# An antibody Fv against a Sphingomonas RelE/ParE family toxin

The target was a RelE/ParE family toxin from a type II toxin-antitoxin system of an unclassified Sphingomonas.

Target sequence: MRKLRLSAVASADLRDIRQHSKTIFGAKVALDYMNGFRSVFGLLRERPLAGTVEEGLGQEVRKFSYRSHAVYYRFEDDVIDVIRILHHAQNARAQIGARQ

Starting Fv: VH: EVQLQQSGPELVQPGASVKISCKTSGYNFTSSRMHWVKQSHGKSLEWIGGIKPKNGETSYKQSFKDKATLTVDKSSSTAYMELNSLTSEDSAVYYCATDFFDYWGQGTLVTVSA VL: DILLTQSPAILSVSPGERVSFSCRASQSVFFNLHWFQQRINGSPRLLIEYATDLVSGIPSRFSGSGSGTDFTLTINSVESEDIADYYCQQTFSYPTTFGSGTKLEIK

Co-folded model of the target and the binder:
Amino acid sequence: MRKLRLSAVASADLRDIRQHSKTIFGAKVALDYMNGFRSVFGLLRERPLAGTVEEGLGQEVRKFSYRSHAVYYRFEDDVIDVIRILHHAQNARAQIGARQ
Amino acid sequence: EVQLQQSGPELVQPGASVKISCKTSGYNFTSSRMHWVKQSHGKSLEWIGGIKPKNGETSYKQSFKDKATLTVDKSSSTAYMELNSLTSEDSAVYYCATDFFDYWGQGTLVTVSA
Amino acid sequence: DILLTQSPAILSVSPGERVSFSCRASQSVFFNLHWFQQRINGSPRLLIEYATDLVSGIPSRFSGSGSGTDFTLTINSVESEDIADYYCQQTFSYPTTFGSGTKLEIK
């Protein structure tokens, strides 16, 4: 099973998602939603190529959708680097590409 | 087989510097960050910093920014940590560890004599 | 920095007993909590990664549970070779931090 690392910005994205979900839907819904991200990370560690290639976001960036969000990551040297976790309404090119 | 072989024990005077080596084998050195960890006698582990061998990029815990300097030599697959201006508080065992802390060196004892 | 508080400081049990180690984070670390064993004069050895995932080559008597702020390492049936210090580590936020440790003693 491959290793997975969150970038500092991706960790902040998760923290923000949890807080927003907790504020809007309460702690139980937020916990369930965050547990889904754990399942997604587990899937990506088993099947690193499961996400679709996102050509406009830089080399080897892949996207895996989960409910209202998408996990943006690279798979290189047998390691999964999670770059961002963005809501579908967010502009991924603006959030990722400017930082390449 | 992944191996991290650290340099031997150091006995040094206050104010001196030491440079600890961590020679690696059995994996792709440039694809894995290298971390350094301090363990004082009878105390927990404390992260010092890490380095990406591919480009030399470093990150440090704030308390170690003026104490430790991390470097690599890609041609020999070796990571280095230099500790400067040594005091008795720097007496500890120092470890190198791979990116996900799944492989560790054997540790290097540094003793700063008073 | 995220503080990891381990309790108790010392566990003393008989061989074959079930034992649990507690690690509590000062703020949520999601699932980025890992467990290490350190035998006397040895280097840390990774046992559990991502709160629950048993590392290859680690005996199945070791298991991990928890998420967020409260985590548990369990040895289902303690063996004499399990005498060691046990540490938790979080890698969710830099700087990565380690817990104070729990010493396991076997009677």

The site combined strand residues L4, R5, L6, E76 and V79, loop residues K3 and D77, and a helical surface made of S11, L14, R15, R18, M34, F37, R38, F41 and R45. Binder residues are labelled heavy or light throughout, and unlabelled residues belong to the target. Numbering runs sequentially along each chain and follows no antibody scheme.

Nothing was measured experimentally: the structures and binding effects were all computational predictions. A script chose each edit and applied it to the incumbent, the best design up to that point, against which the result was then judged.

## Heavy CDR3 and light CDR1

Trial 1 made heavy F100W, replacing a phenylalanine that rested against K3, R5 and V79. The modelled interaction became much weaker. The variant could not be placed reliably on the target, so its contacts were unknown. One plausible reading is that this spot on the strands closely matched a phenyl ring and could not accommodate the larger indole.

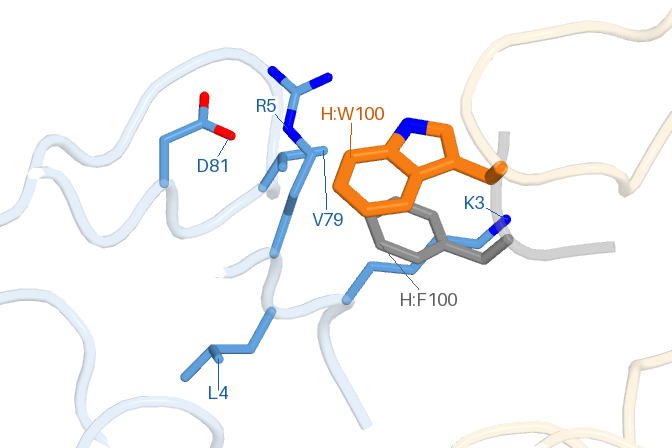
Heavy F100W, with the old side chain in gray, the new one in orange, and target residues K3, L4, R5, V79 and D81 in blue. Only one of the repeated predictions is pictured each time, with dashes for its possible hydrogen bonds; the description keeps to bonds found in a majority of the models.

Trial 2 introduced light F31W, where the phenylalanine lay against R38. The calculation favored the edit, and it was carried forward in a new incumbent. Tryptophan kept the R38 contact and also reached L14, F37 and F41. Its broader ring system probably covered hydrophobic helical surface that phenylalanine had left open.

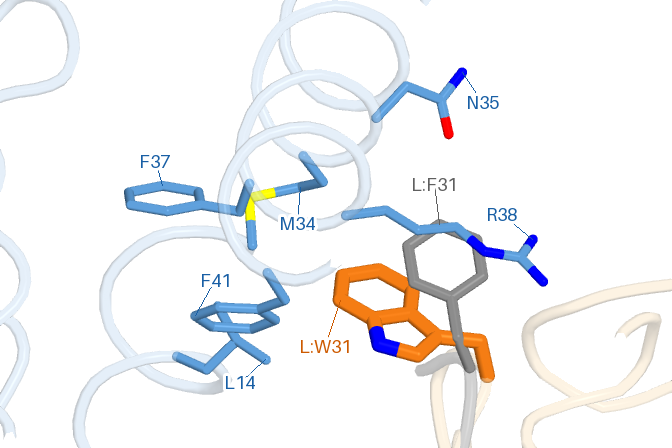
Light F31W beside target residues L14, M34, N35, F37, R38 and F41.

In trial 3, heavy F100Q put a polar amide in place of the ring that touched K3, R5 and V79. This was predicted to be severely damaging, and the incumbent stayed. No dependable bound structure emerged. A flexible glutamine presumably could not supply the flat, nonpolar face that had fitted against V79 and the hydrocarbon portions of the basic side chains.

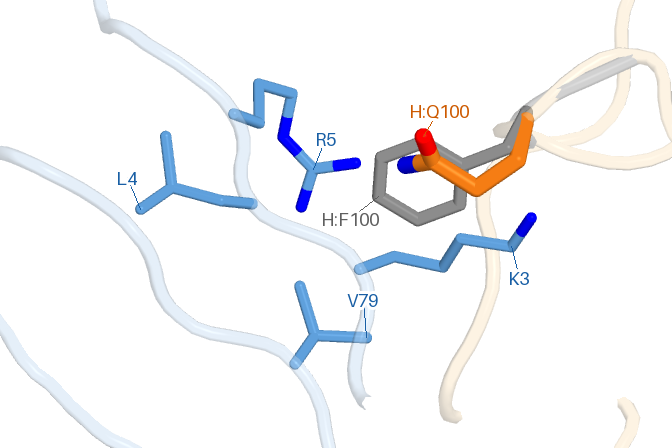
Heavy F100Q, laid onto the earlier design's pose, with target residues K3, L4, R5 and V79.

## Around the light chain loops

Trial 4 tested light V55A, at a CDR2 valine that had no consistent contact with the toxin. The edit was predicted to be tolerated, with essentially no change, and was not retained. Alanine made no lasting contact either, which suggests that the position contributed little to the interface.

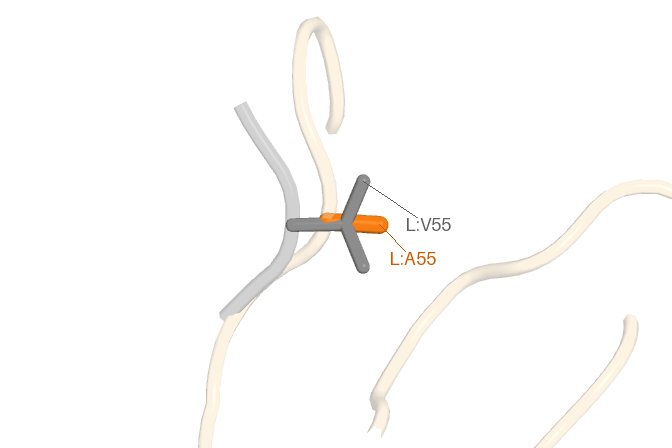
Light V55A, with no target residue near enough to be drawn.

Trial 5, light F30W, enlarged a CDR1 ring that sat against L14, R15, R18 and M34 in the incumbent. The calculation strongly disfavored it. The variant's placement was too uncertain for contacts to be assigned. The space among these helical residues may have suited phenylalanine closely, even though the neighboring binder position had benefited from the same substitution.

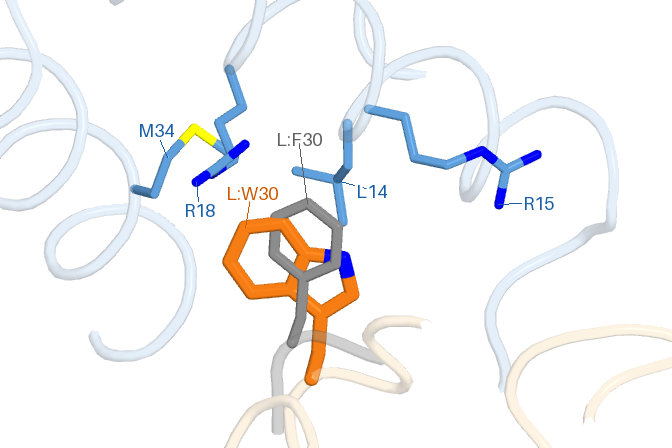
Light F30W among target residues L14, R15, R18 and M34.

Trial 6 made light Y94T in CDR3, where the tyrosine had no persistent target partner. The modelled interaction grew stronger, and the incumbent now carried light F31W + Y94T. Threonine also lacked a regular contact with the toxin, so the contacts did not explain the gain. An indirect effect on loop shape was possible but was not shown.

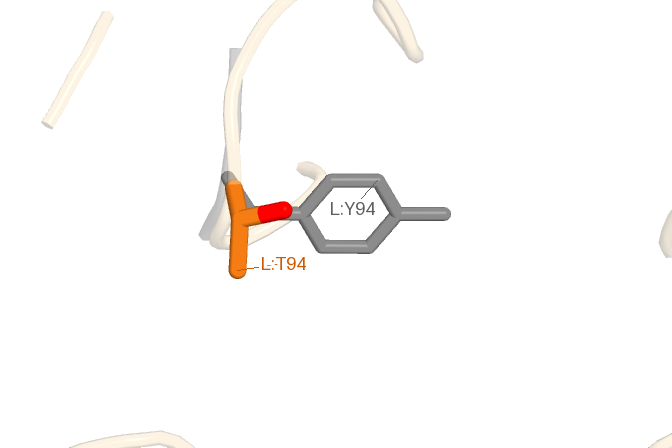
Light Y94T, with no target residue within drawing range.

Trial 7 used light F30Y to add a hydroxyl to the ring lying on L14, R15, R18 and M34. A much weaker modelled interaction resulted, and the edit was dropped. Tyrosine still touched R18 and M34 but had lost L14 and R15. The hydroxyl, which adds length and is costly to bury without a partner, may have displaced the ring. Together with the tryptophan result, this pointed to little room for anything beyond phenylalanine.

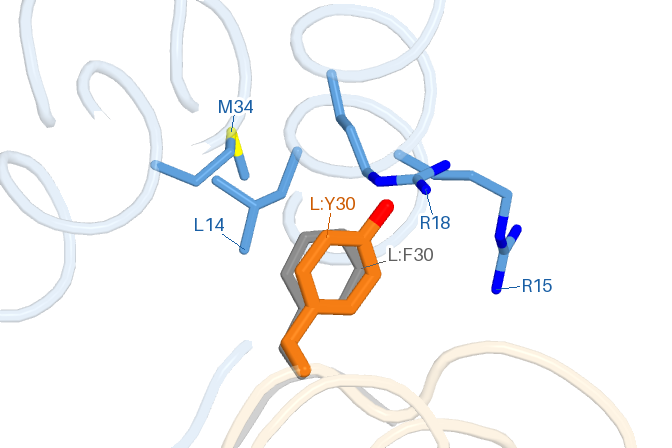
Light F30Y with target residues L14, R15, R18 and M34.

## The surroundings of target K3

In trial 8, heavy F100V exchanged the ring on K3, R5 and V79 for a small, branched hydrophobic group. It was heavily disfavored by the calculation, and no trustworthy bound arrangement was found. Since larger aromatic, polar and smaller aliphatic replacements had all fared badly, the position appeared to need phenylalanine's particular reach and shape as well as its hydrophobicity.

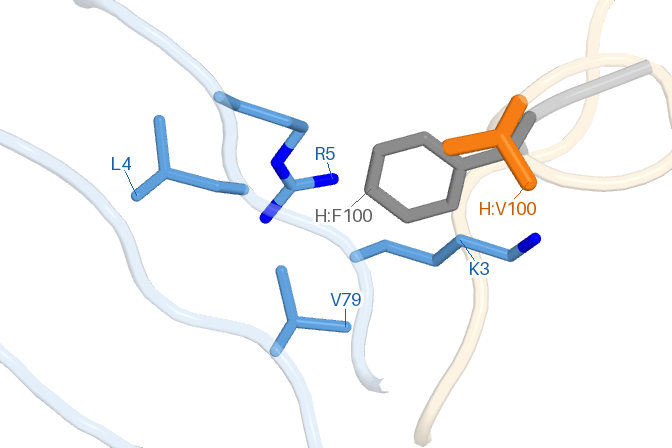
Heavy F100V next to target residues K3, L4, R5 and V79.

Trial 9 made light E49N, at a framework glutamate that pressed against K3 and formed salt bridges with K3 and R45. The edit was predicted to be highly damaging. Asparagine only grazed K3, and although heavy D102 gained a salt bridge to that lysine relative to the incumbent, it did not compensate. The likely cause was the loss of a negative charge positioned between basic target side chains, a role that a shorter, neutral amide could not fill.

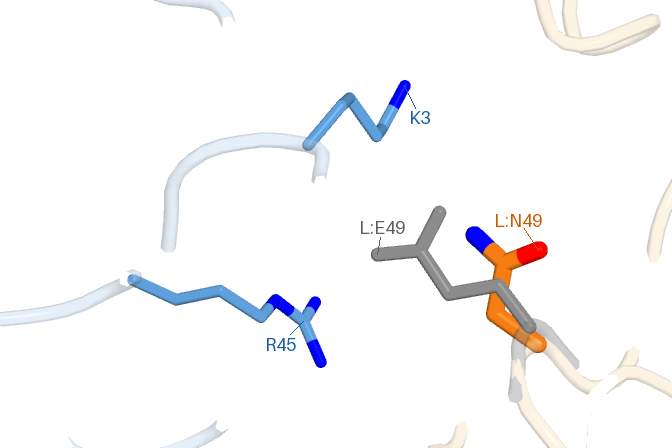
Light E49N with target residues K3 and R45.

## Along the helical arginines

Trial 10 tried light S93G, removing a CDR3 side chain that just brushed R15. The calculation showed no real preference, so the incumbent was kept. Glycine had no stable contact with the target, implying that the serine's glancing touch had been worth little.

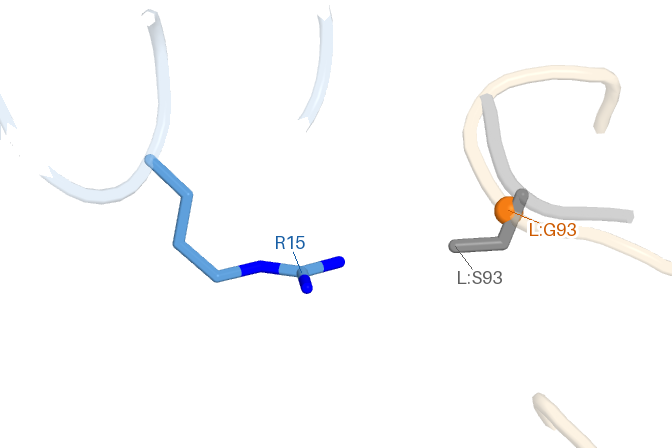
Light S93G near target residue R15.

Trial 11, light W31R, replaced the tryptophan that covered L14, F37, R38 and F41. The modelled interaction weakened sharply, and tryptophan remained. The arginine variant had no reliable position on the toxin. It probably gave up broad aromatic packing while bringing a positive charge close to R38, although the trial could not separate those effects.

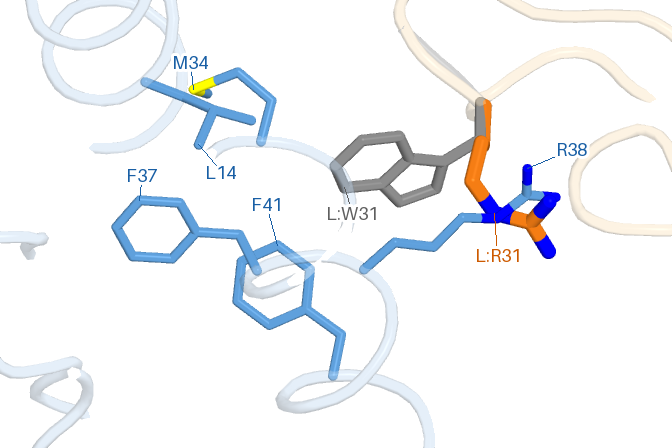
Light W31R, superimposed on the earlier design's pose, with target residues L14, M34, F37, R38 and F41.

Trial 12 introduced light Y50Q in CDR2. The tyrosine had hydrogen bonded to the backbone of L4, leaned on R45 and made a backbone hydrogen bond with R38. The modelled interaction stayed about as strong as before, and the edit was not adopted. Glutamine preserved only the backbone bond with R38. The tyrosine's other contacts apparently offered little net benefit, perhaps because an interface hydrogen bond often just replaces one made with water.

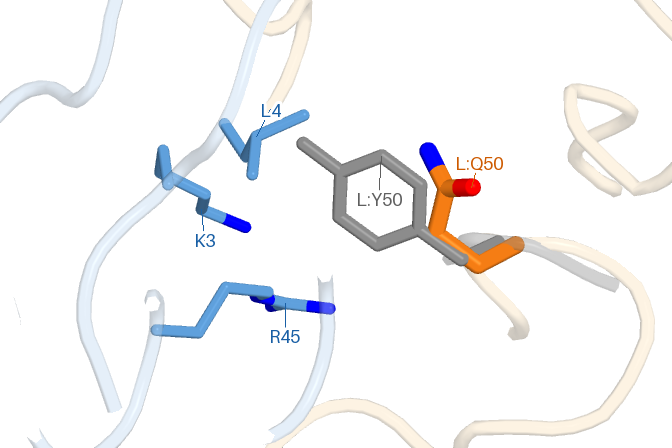
Light Y50Q alongside target residues K3, L4 and R45.

## Light CDR1 near target L6

Trial 13 made light N32F, at an asparagine in marginal contact with L6. The edit was predicted to be highly advantageous, and the incumbent became light F31W + N32F + Y94T. The new ring settled against L4, L6 and F41. It most likely filled a hydrophobic space between strand and helix that the small polar side chain had left largely unused.

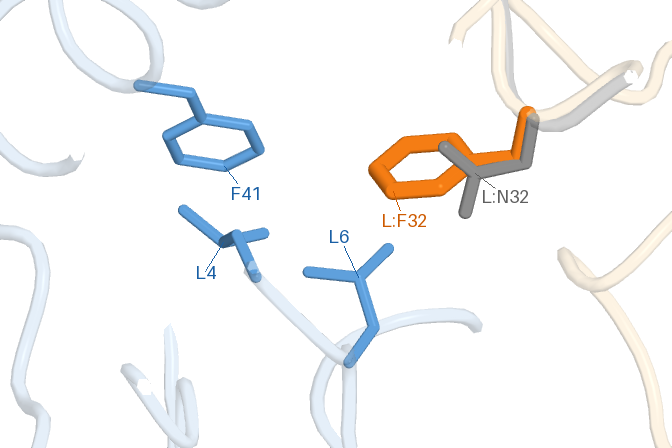
Light N32F with target residues L4, L6 and F41.

In trial 14, light F32A cut the ring touching L4, L6 and F41 back to a methyl group. The calculation disfavored this by a wide margin. Alanine held no regular target contact, and losses appeared elsewhere too: the salt bridge from heavy K54 to D77, the packing of light E49 against K3, and that of light F92 against L6. Beyond burying nonpolar surface, the ring may have helped to seat the rest of the Fv.

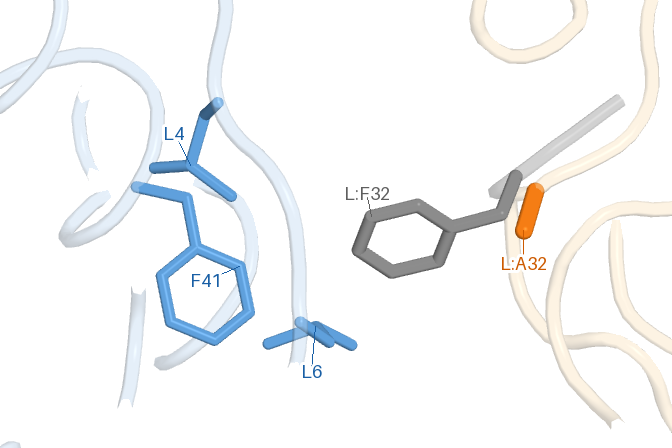
Light F32A facing target residues L4, L6 and F41.

Trial 15 tested light F32E, substituting a carboxylate for the same ring on L4, L6 and F41. The modelled interaction was far weaker, and phenylalanine stayed in place. Glutamate merely skimmed L6, while light W31 regained a contact with L14 that did not make up the difference. Although the wider site was rich in basic residues, this patch was nonpolar and probably offered nothing to repay the cost of removing water from a charge.

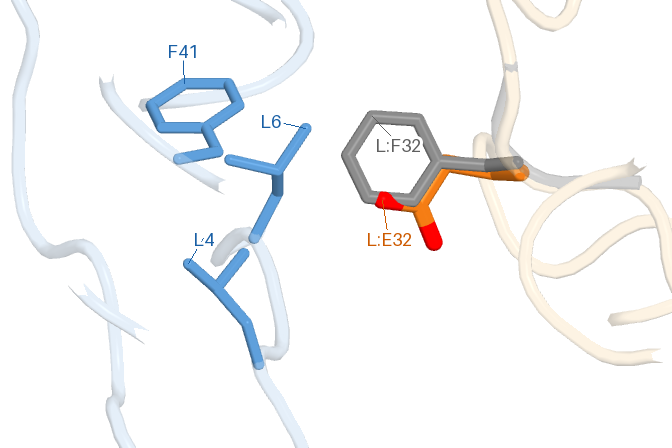
Light F32E beside target residues L4, L6 and F41.

## The heavy chain at target R5 and D77

Trial 16 made heavy R33T in CDR1, where the arginine lay against R5 and so brought like charges close together. The change was predicted to be tolerated but brought no clear gain, and the incumbent stood. Threonine had no sustained target contact, and heavy K54 lost its salt bridge with D77. Any relief from repulsion may have been offset by the lost contacts.

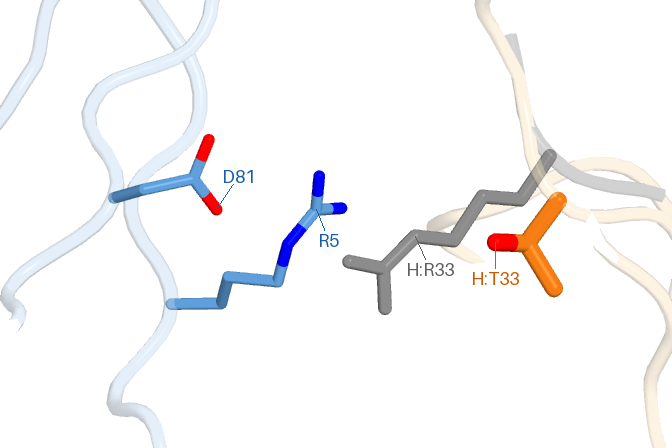
Heavy R33T with target residues R5 and D81.

Trial 17, heavy D99Y, replaced a CDR3 aspartate that formed a salt bridge with R5. It was strongly disfavored by the calculation. Tyrosine lay against R5 but could not pair with its charge. Heavy S31 also lost its contact with D77, heavy R33 its packing on R5, and heavy K54 its salt bridge to D77. Removing the charge and adding bulk seem to have unsettled this whole side of the interface.

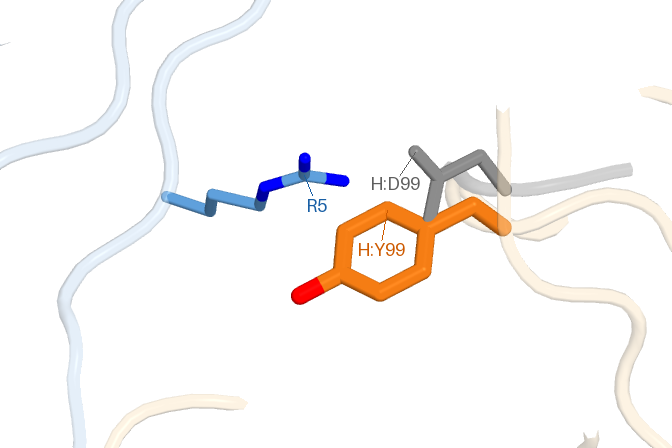
Heavy D99Y next to target residue R5.

Trial 18 introduced heavy S31P, at a CDR1 serine that touched D77. The modelled interaction was essentially unchanged, and the edit was not carried forward. Proline maintained the contact, while the salt bridge between heavy K54 and D77 disappeared. Its loss without a clear penalty, here and in trial 16, suggested that this bridge was a minor contributor.

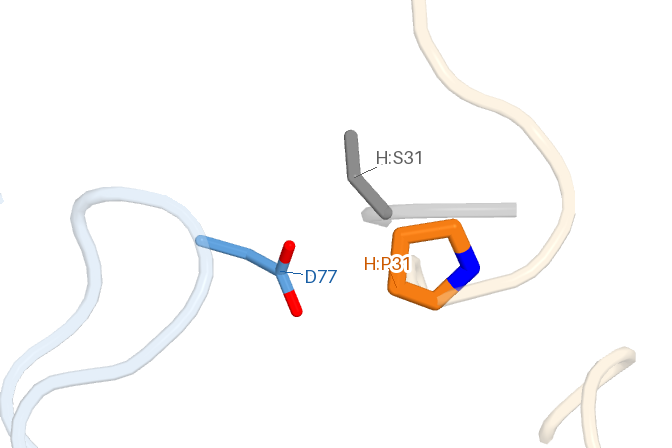
Heavy S31P beside target residue D77.

## The whole interface

The best design overall carried light F31W + N32F + Y94T, with the heavy chain unchanged. The calculation favored it greatly over the starting Fv, and its interface was predicted with confidence.

Final Fv: VH: EVQLQQSGPELVQPGASVKISCKTSGYNFTSSRMHWVKQSHGKSLEWIGGIKPKNGETSYKQSFKDKATLTVDKSSSTAYMELNSLTSEDSAVYYCATDFFDYWGQGTLVTVSA VL: DILLTQSPAILSVSPGERVSFSCRASQSVFWFLHWFQQRINGSPRLLIEYATDLVSGIPSRFSGSGSGTDFTLTINSVESEDIADYYCQQTFSTPTTFGSGTKLEIK

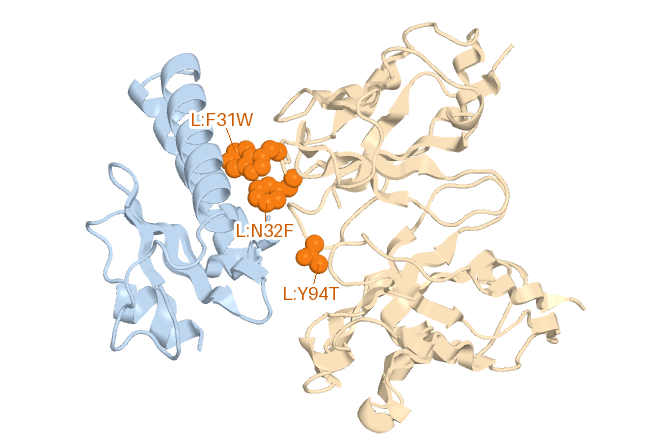
The whole final complex, with the target in pale blue, the binder in pale orange, and the side chains that differ from the start as orange spheres.

The predictions favored a binder that laid well-matched aromatic rings on the toxin's nonpolar surface, especially from light CDR1. Light F30 suited the area around L14, R15, R18 and M34, light W31 covered F37, R38 and F41, and light F32, the source of the largest gain, joined L4 and L6 to F41. Heavy F100 played a similar part at K3, R5 and V79. Light F92 also contacted L6, S11 and R15, but its importance was not tested.

Around these rings, the predictions favored acidic side chains facing basic partners: light E49 at K3 and R45, and heavy D99 at R5. Threonine was preferred to tyrosine at light position 94, for reasons the contacts did not reveal. Light positions 50, 55 and 93 and heavy positions 31 and 33 each accepted the one substitution tried, without clear benefit.

The changes to avoid, according to the calculations, were enlarging light F30 or adding a hydroxyl to it, making heavy F100 larger, smaller or polar, and shrinking light F32. Arginine at light position 31, glutamate at light position 32 and the neutral replacements of light E49 and heavy D99 were also strongly disfavored. The modelled interaction was strongest with rings sized to each hydrophobic patch and negative charge placed where a target lysine or arginine could meet it.